The target is large ribosomal subunit protein bL9, from Bacillota.

Target sequence: MKVIFQQDVKGKGKKGEVKNVSEGYARNYLIPNGLAVEATSANMKNLNAKKKSEEKKKEEELQEAKAYQTELEALTLELKAKSGEGGRLFGAISTKQIAEALSREGKKVDKRKILLNDPIRSLGYTNVPIKIHPEVTATVKVHVVEE

Starting minibinder sequence: SESEVSVALLALRERAKSLPEDNRIAFYRALAELVKEMQQPAPSPEARRRRLAEKMAELLRVLEALEQ

Folding the sequences together gives this model.
Amino acid sequence: MKVIFQQDVKGKGKKGEVKNVSEGYARNYLIPNGLAVEATSANMKNLNAKKKSEEKKKEEELQEAKAYQTELEALTLELKAKSGEGGRLFGAISTKQIAEALSREGKKVDKRKILLNDPIRSLGYTNVPIKIHPEVTATVKVHVVEE
Amino acid sequence: SESEVSVALLALRERAKSLPEDNRIAFYRALAELVKEMQQPAPSPEARRRRLAEKMAELLRVLEALEQ
């Protein structure tokens, strides 16, 4: 019997998978417990429509992220800070300050996605990676200048 | 100005949220391409400003076409 899995069934199938299984297994276990449905023409049409919708949503999110990467990589983010001898900052530039500065440029990002291992402690340029999507990381050029 | 471009891009992104899914994808592809063109070197500041205006106008026309 060809069935569409409605849930993951360990060792047998994954949610949304279409598989041939034994007639007894389908009729006496999978279908009665709501773990699968018969792969009828109507059920296959519904499955294919859902898969197509999910694929379009994932593609949209990816393309939106790629466009945002291009926008973020096209700017140099300038921050002013007080510094002492040798251009060493009195404080440090944190991910919060970078996110706030980006917001003032109309570029909102989640500060938790800003991959800054150490706060910026000197004047000059720093390339700051921001993970805006699982498959897309934007490298933002941050220029710290003396106030 | 670059601040004006950033604000305009944000407004166009908000407006694009109302497009059908296929049209949103087309918009984001056009946006990426036109932003790259905005960043190309220009022989003078006046040429750069003209390019920014031309590319923003083109992006607006793409959005308007996708809204129909």
């Amino acid at each position: 019997m060809k069935v569409i899995f409605q849930q993951d069934v360990k060792g047998k199938g994954k949610k949304g998978e279409v598989k041939n299984v034994s007639e007894g297994y389908a009729r006496n276990y999978l279908i009665p417990n709501g773990l699968a449905v018969e792969a009828t023409s109507a059920n296959m049409k519904n499955l294919n429509a859902k898969k197509k919708s999910e694929e379009k949503k994932k593609e949209e999110e990816l393309q939106e992220a790629k466009a945002y990467q291009t926008e973020l990589e096209a700017l140099t983010l300038e921050l002013k800070a007080k510094s002492g001898e040798g251009g060493r900052l009195f404080g440090a530039i944190s991910t919060k300050q970078i996110a706030e500065a980006l917001s003032r440029e109309g570029k909102k990002v989640d500060k938790r996605k800003i991959l800054l291992n150490d706060p910026i402690r000197s004047l000059g340029y720093t390339n700051v990676p921001i993970k805006i999507h699982p498959e897309v990381t934007a490298t933002v050029k941050v220029h710290v200048v003396e106030e | 100005s670059e601040s004006e471009v950033s604000v305009a891009l944000l407004a166009l992104r908000e407006r694009a949220k109302s497009l059908p899914e296929d049209n949103r994808i087309a918009f984001y592809r056009a946006l990426a391409e036109l932003v790259k063109e905005m960043q190309q070197p220009a022989p003078s500041p006046e040429a750069r400003r003209r390019r920014l205006a031309e590319k923003m106008a083109e992006l607006l026309r793409v959005l308007e076409a996708l809204e129909q």

Every structure and binding outcome here is a computer prediction, not a measurement.

## Variant 1: S3R

Where does S3R belong: stronger binder, weaker binder, or no change?

Result: No predicted change. In the binder's first helix, S3 has no consistent contact with the target. Arginine reaches the backbone of target R104 and forms a hydrogen bond, without evident benefit. The starting design remains the reference, the best design so far, on which each variant is built and against which it is judged.

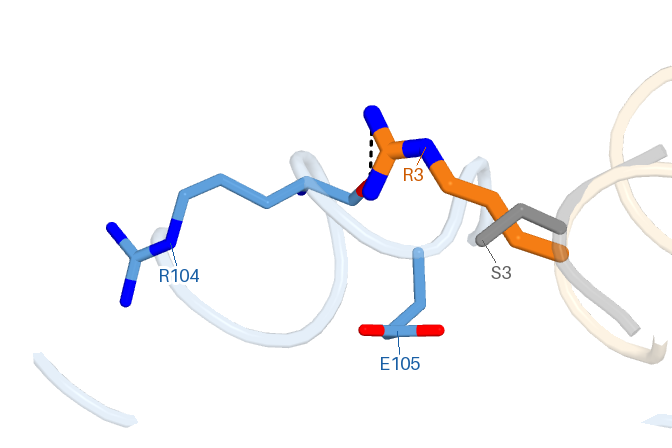
S3R beside target R104 and E105, with the old side chain gray, the new one orange and target residues blue. Only one of the repeated predictions is pictured each time, with dashes for its possible hydrogen bonds; some don't hold up in repeat predictions, and the text doesn't count them.

## Variant 2: A32L

Does A32L affect how the binder holds the target?

Result: It seems to, as predicted binding weakens. A32, in the binder's second helix, rests against target A67. With leucine, the model cannot place the binder reliably, which suggests little room for a larger side chain.

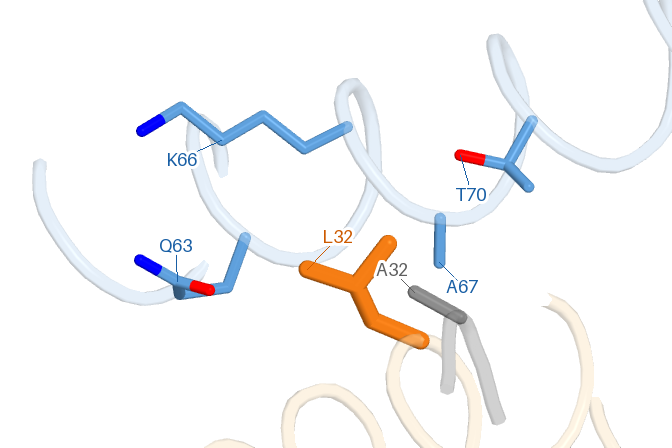
A32L with target Q63, K66, A67 and T70.

## Variant 3: E21N

Up, down, or flat: where does binding go after E21N?

Result: Down, in the prediction. Binder E21 lies against target K56 but also near the like charge of target E60. Asparagine removes that repulsion, yet the binding arrangement becomes uncertain. Attraction to the lysine may matter more.

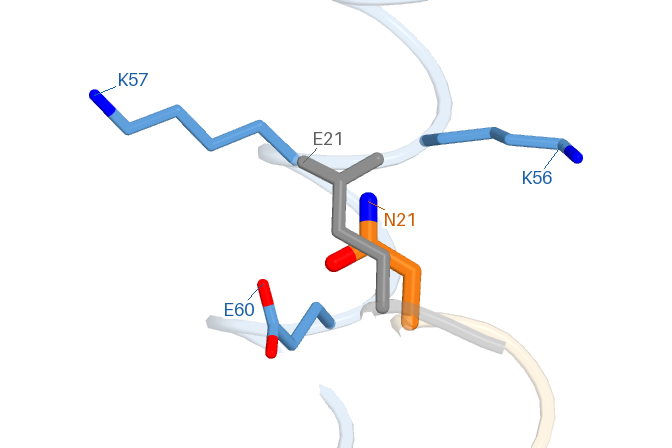
E21N with target K56, K57 and E60.

## Variant 4: S6A

Is the S6A variant predicted to bind more strongly?

Result: No, it is predicted to bind more weakly. S6, in the binder's first helix, only grazes target E105 and K107, yet removing its hydroxyl leaves no dependable model of the complex. Such light contacts do not explain the loss.

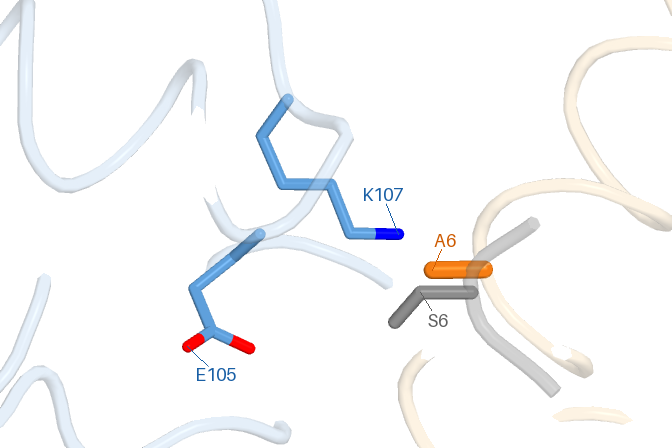
S6A with target E105 and K107.

## Variant 5: I25Y

After I25Y, does the binder hold the target more or less avidly?

Result: Less avidly, the model suggests. I25, in the binder's second helix, nestles against target E59 and E60. With tyrosine the binder's placement is uncertain, perhaps because a ring fits poorly where a branched aliphatic chain sits.

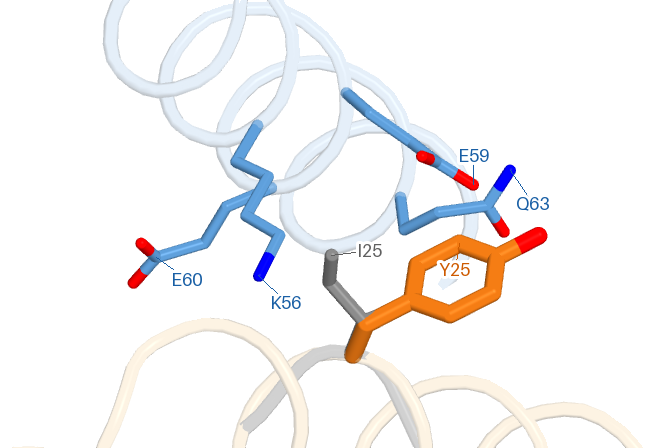
I25Y, overlaid on the reference's pose, with target K56, E59, E60 and Q63.

## Variant 6: R13P

Does R13P make a stronger binder, a weaker one, or no difference?

Result: A weaker one, by prediction. Binder R13 leans on target Y68 and forms a salt bridge with target E71. The variant has no clear binding arrangement, plausibly because proline both removes the charge and disturbs the first helix.

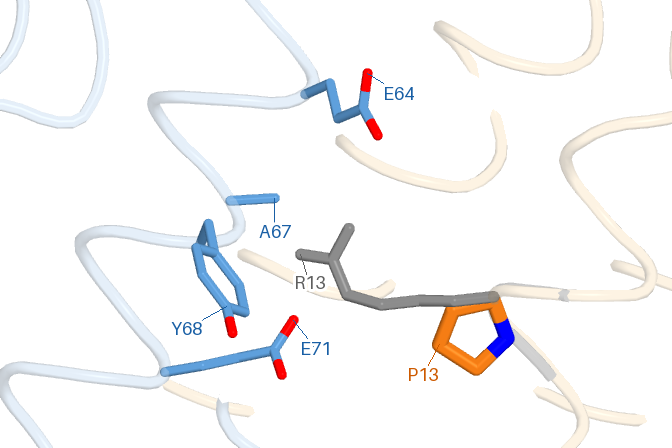
R13P, overlaid on the reference's pose, with target E64, A67, Y68 and E71.

## Variant 7: A32N

Does A32N have any effect on binding?

Result: Apparently so, since computed binding weakens. The fit of binder A32 against target A67 gives way to an uncertain complex. Polar asparagine fares like nonpolar leucine, pointing to size as the shared problem.

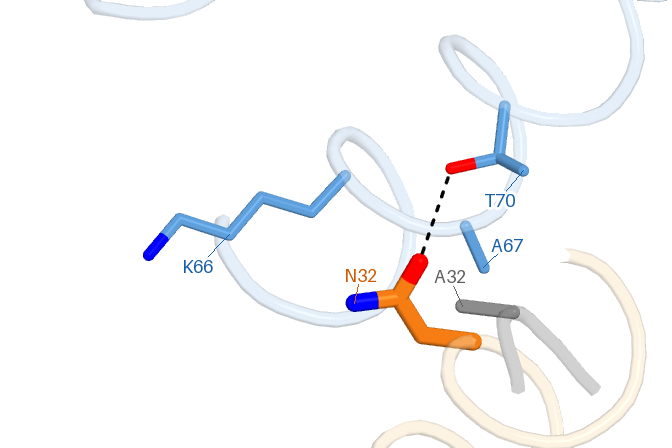
A32N with target K66, A67 and T70.

## Variant 8: E2Q

Is binding up, down, or flat after E2Q?

Result: Up, in the model. Binder E2 has no lasting target contact, whereas glutamine settles against target L75 and hydrogen bonds to the backbone of target T76. Unlike a carboxylate, its amide can donate a hydrogen bond, which may suit this loop. E2Q is carried forward in the new reference.

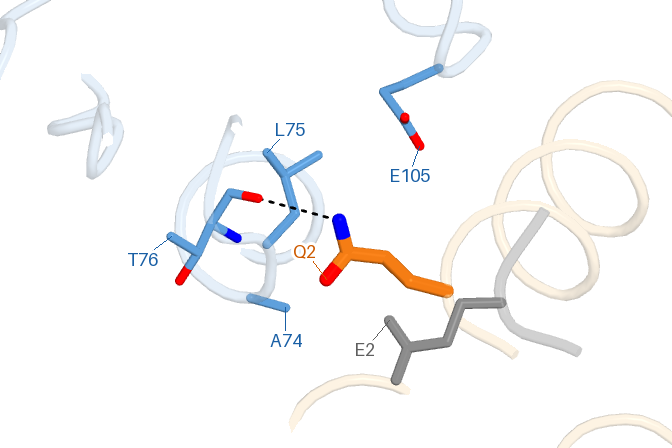
E2Q with target A74, L75, T76 and E105.

## Variant 9: L9F

Should we expect the L9F variant to bind more strongly?

Result: No, it is expected to bind more weakly. Leucine and phenylalanine at this first-helix position both lie against target E71, so the contacts leave the decline unexplained.

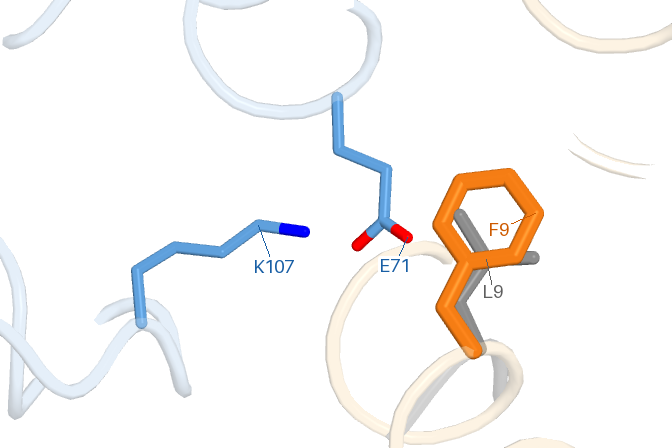
L9F with target E71 and K107.

## Variant 10: Q39S

With Q39S, is the target bound more or less tightly?

Result: Apparently neither, as predicted binding is about the same. Q39, in the binder's second helix, rests on target A74, which the shorter serine hardly reaches. That contact seems to contribute little. The reference keeps Q39.

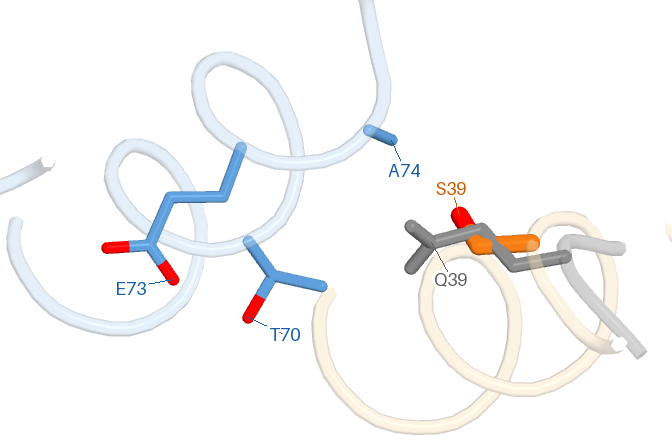
Q39S with target T70, E73 and A74.

## Variant 11: L10F

How would you class L10F: stronger, weaker, or unchanged?

Result: Weaker, as computed. Binder L10 just brushes target G106, and phenylalanine does no more. The added bulk brings no new contact, though why binding should suffer is unclear.

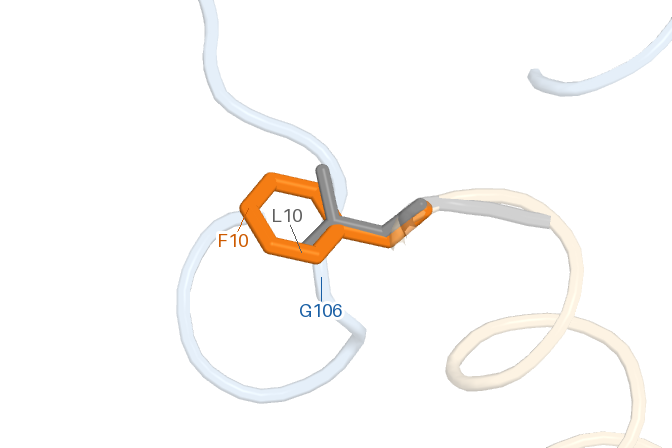
L10F with target G106.

## Variant 12: I25H

Does I25H alter binding?

Result: It seems to, and predicted binding weakens sharply. The reference has binder I25 against the target's helix, while the histidine variant cannot be positioned with confidence. As with tyrosine, a ring bearing polar atoms appears a poor substitute for isoleucine.

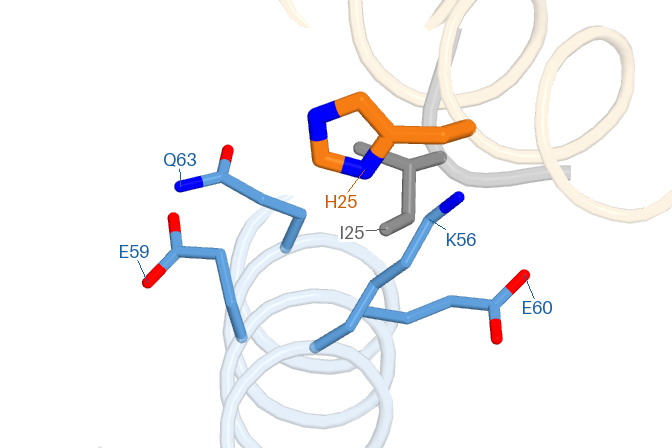
I25H with target K56, E59, E60 and Q63.

## Variant 13: S3R

Up, down, or flat: what does S3R do to binding on the current reference?

Result: Up, by a large predicted margin. Here binder S3 hydrogen bonds to target E105. Arginine bonds instead to the backbone of target R104, and binder Q2 gains a hydrogen bond to E105. The same mutation is neutral beside binder E2, so its benefit appears to depend on glutamine next door. The reference becomes E2Q/S3R.

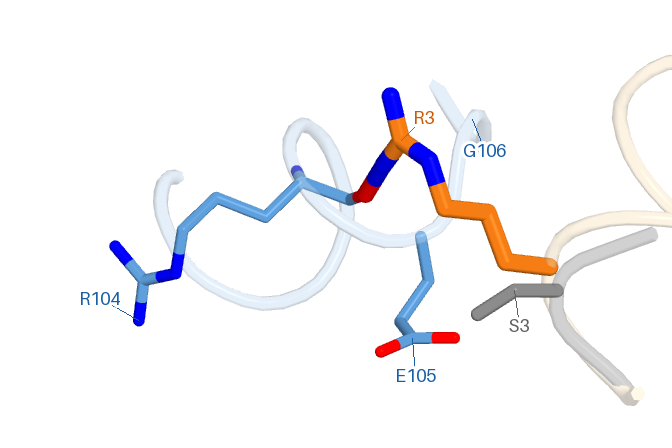
S3R with target R104, E105 and G106.

## Variant 14: S6Y

Is stronger binding predicted for S6Y?

Result: No, much weaker binding is predicted. In this reference, binder S6 hydrogen bonds to the backbone of target E105. Tyrosine leaves the complex poorly defined. Since alanine also fares worse, the site probably needs both small size and a hydroxyl.

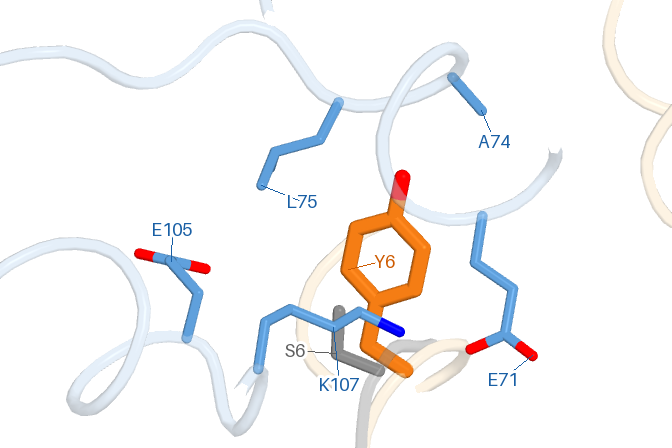
S6Y with target E71, A74, L75, E105 and K107.

## Variant 15: Q39P

After Q39P, does the binder bind more or less avidly?

Result: Neither, according to the model. Proline keeps the contact that glutamine makes with target A74. Although it often disrupts helices, it seems tolerated here. The mutation is not carried forward.

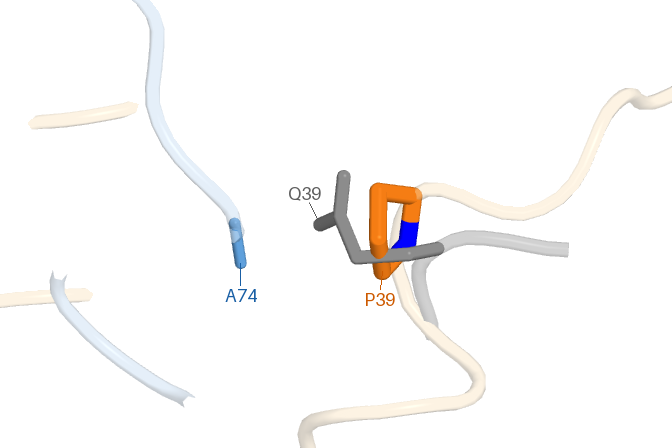
Q39P with target A74.

## Variant 16: A32S

Which bin takes A32S: stronger binder, weaker binder, or no change?

Result: No change is predicted. Serine preserves alanine's fit against target A67 and adds a hydrogen bond to target T70, with no net gain. It is presumably small enough for a space that leucine and asparagine overfill. The reference keeps A32.

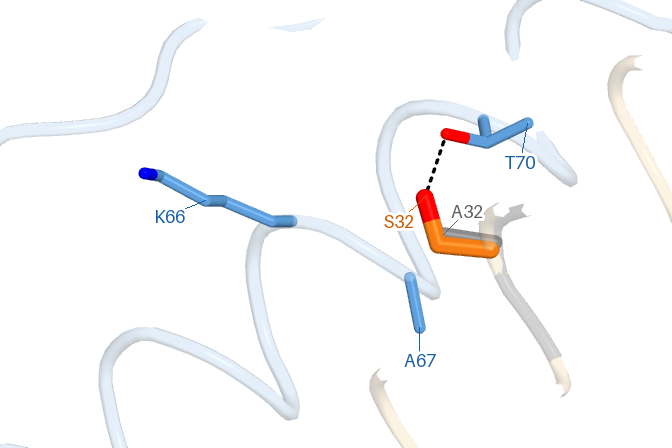
A32S with target K66, A67 and T70.

## Variant 17: R3A

Does R3A make a difference to binding?

Result: It appears to, with a steep fall in predicted binding. Alanine loses arginine's hydrogen bond to the backbone of target R104 and only skims target E105. Binder Q2 also loses its bond to the backbone of target T76, again suggesting that binder positions 2 and 3 work together.

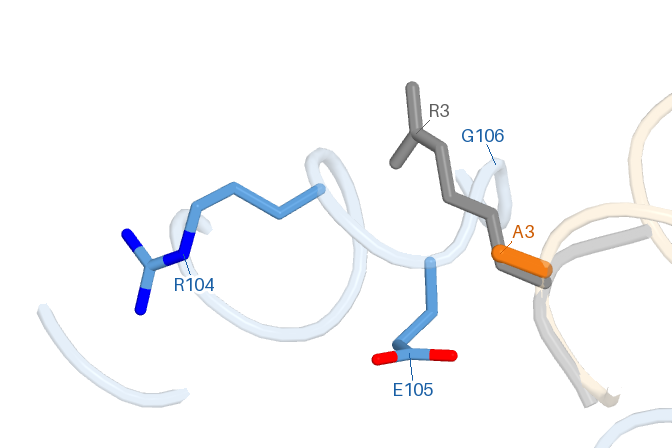
R3A with target R104, E105 and G106.

## Variant 18: Y28H

Does binding go up, go down, or stay flat with Y28H?

Result: Far down, in the prediction. Y28, in the binder's second helix, spreads across target E60, Q63 and E64. Histidine keeps the contacts with Q63 and E64 but loses E60, so its smaller, more polar ring may cover this surface too poorly.

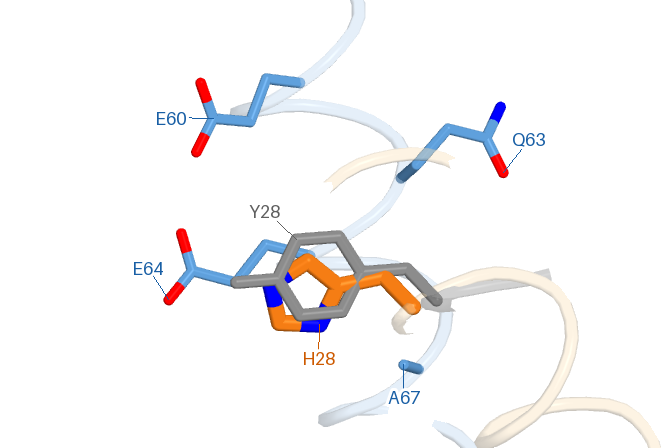
Y28H with target E60, Q63, E64 and A67.

## Variant 19: V7F

Is the V7F variant expected to bind more strongly?

Result: Yes, its modelled binding is stronger. Binder V7 makes no regular target contact, while phenylalanine lies across target R104, E105 and G106. The ring's longer reach likely lets it cover this loop.

Other contacts shift too. Binder R3 trades its hydrogen bond to the backbone of target R104 for a salt bridge with target E105, and binder Q2 loses its bond to E105. Binder S6 gains a hydrogen bond to target K107, and binder L31 now meets target E71. V7F joins the reference.

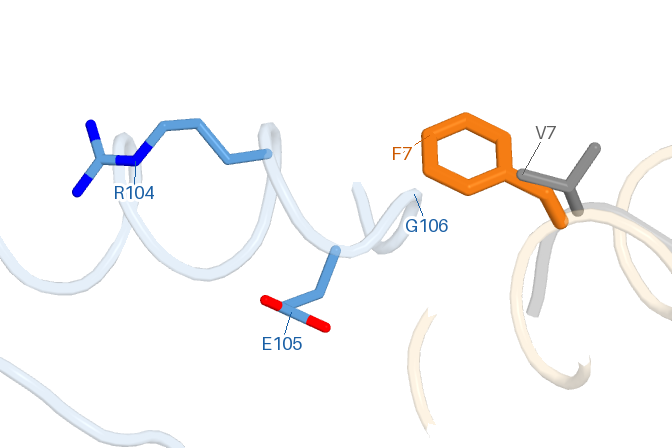
V7F with target R104, E105 and G106.

## What the target wants

The best design overall is E2Q/S3R/V7F, predicted to bind far better than the start and with a confidently modelled interface.

Final sequence: SQREVSFALLALRERAKSLPEDNRIAFYRALAELVKEMQQPAPSPEARRRRLAEKMAELLRVLEALEQ

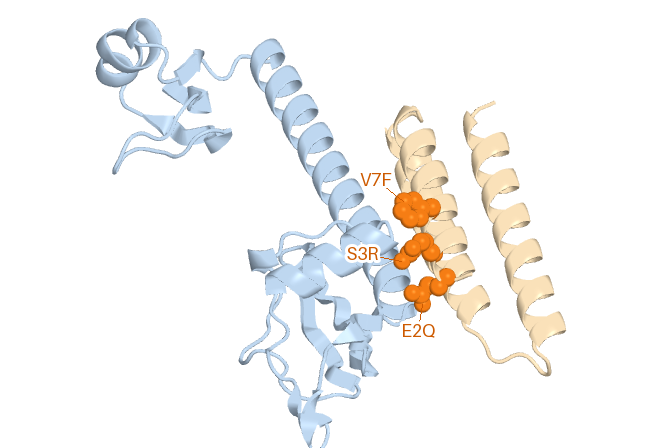
The final complex, with the target pale blue, the binder pale orange and the side chains changed by E2Q/S3R/V7F as orange spheres.

The predictions favor a binder whose first helix engages the target's loops. Glutamine at position 2 reaches target L75 and T76, and arginine at 3 helps once that glutamine is present. A small hydroxyl at 6 and phenylalanine at 7 suit the target stretch from R104 to K107.

Along the target's helix, they favor a branched aliphatic side chain at binder position 25, tyrosine at 28, and alanine or serine at 32. Complementary charges surround these: binder R13 pairs with target E64 and E71, binder R24 and R29 with target E60 and E59 respectively, and binder E21 and D22 sit by target K56. Binder position 39 is tolerant, accepting serine or proline.

In the binder, the predictions argue against phenylalanine at 9 or 10, proline at 13, asparagine at 21, polar rings at 25 and larger side chains at 32. The heaviest predicted losses come from trimming R3 to alanine, enlarging S6 to tyrosine, or putting histidine at 25 or 28.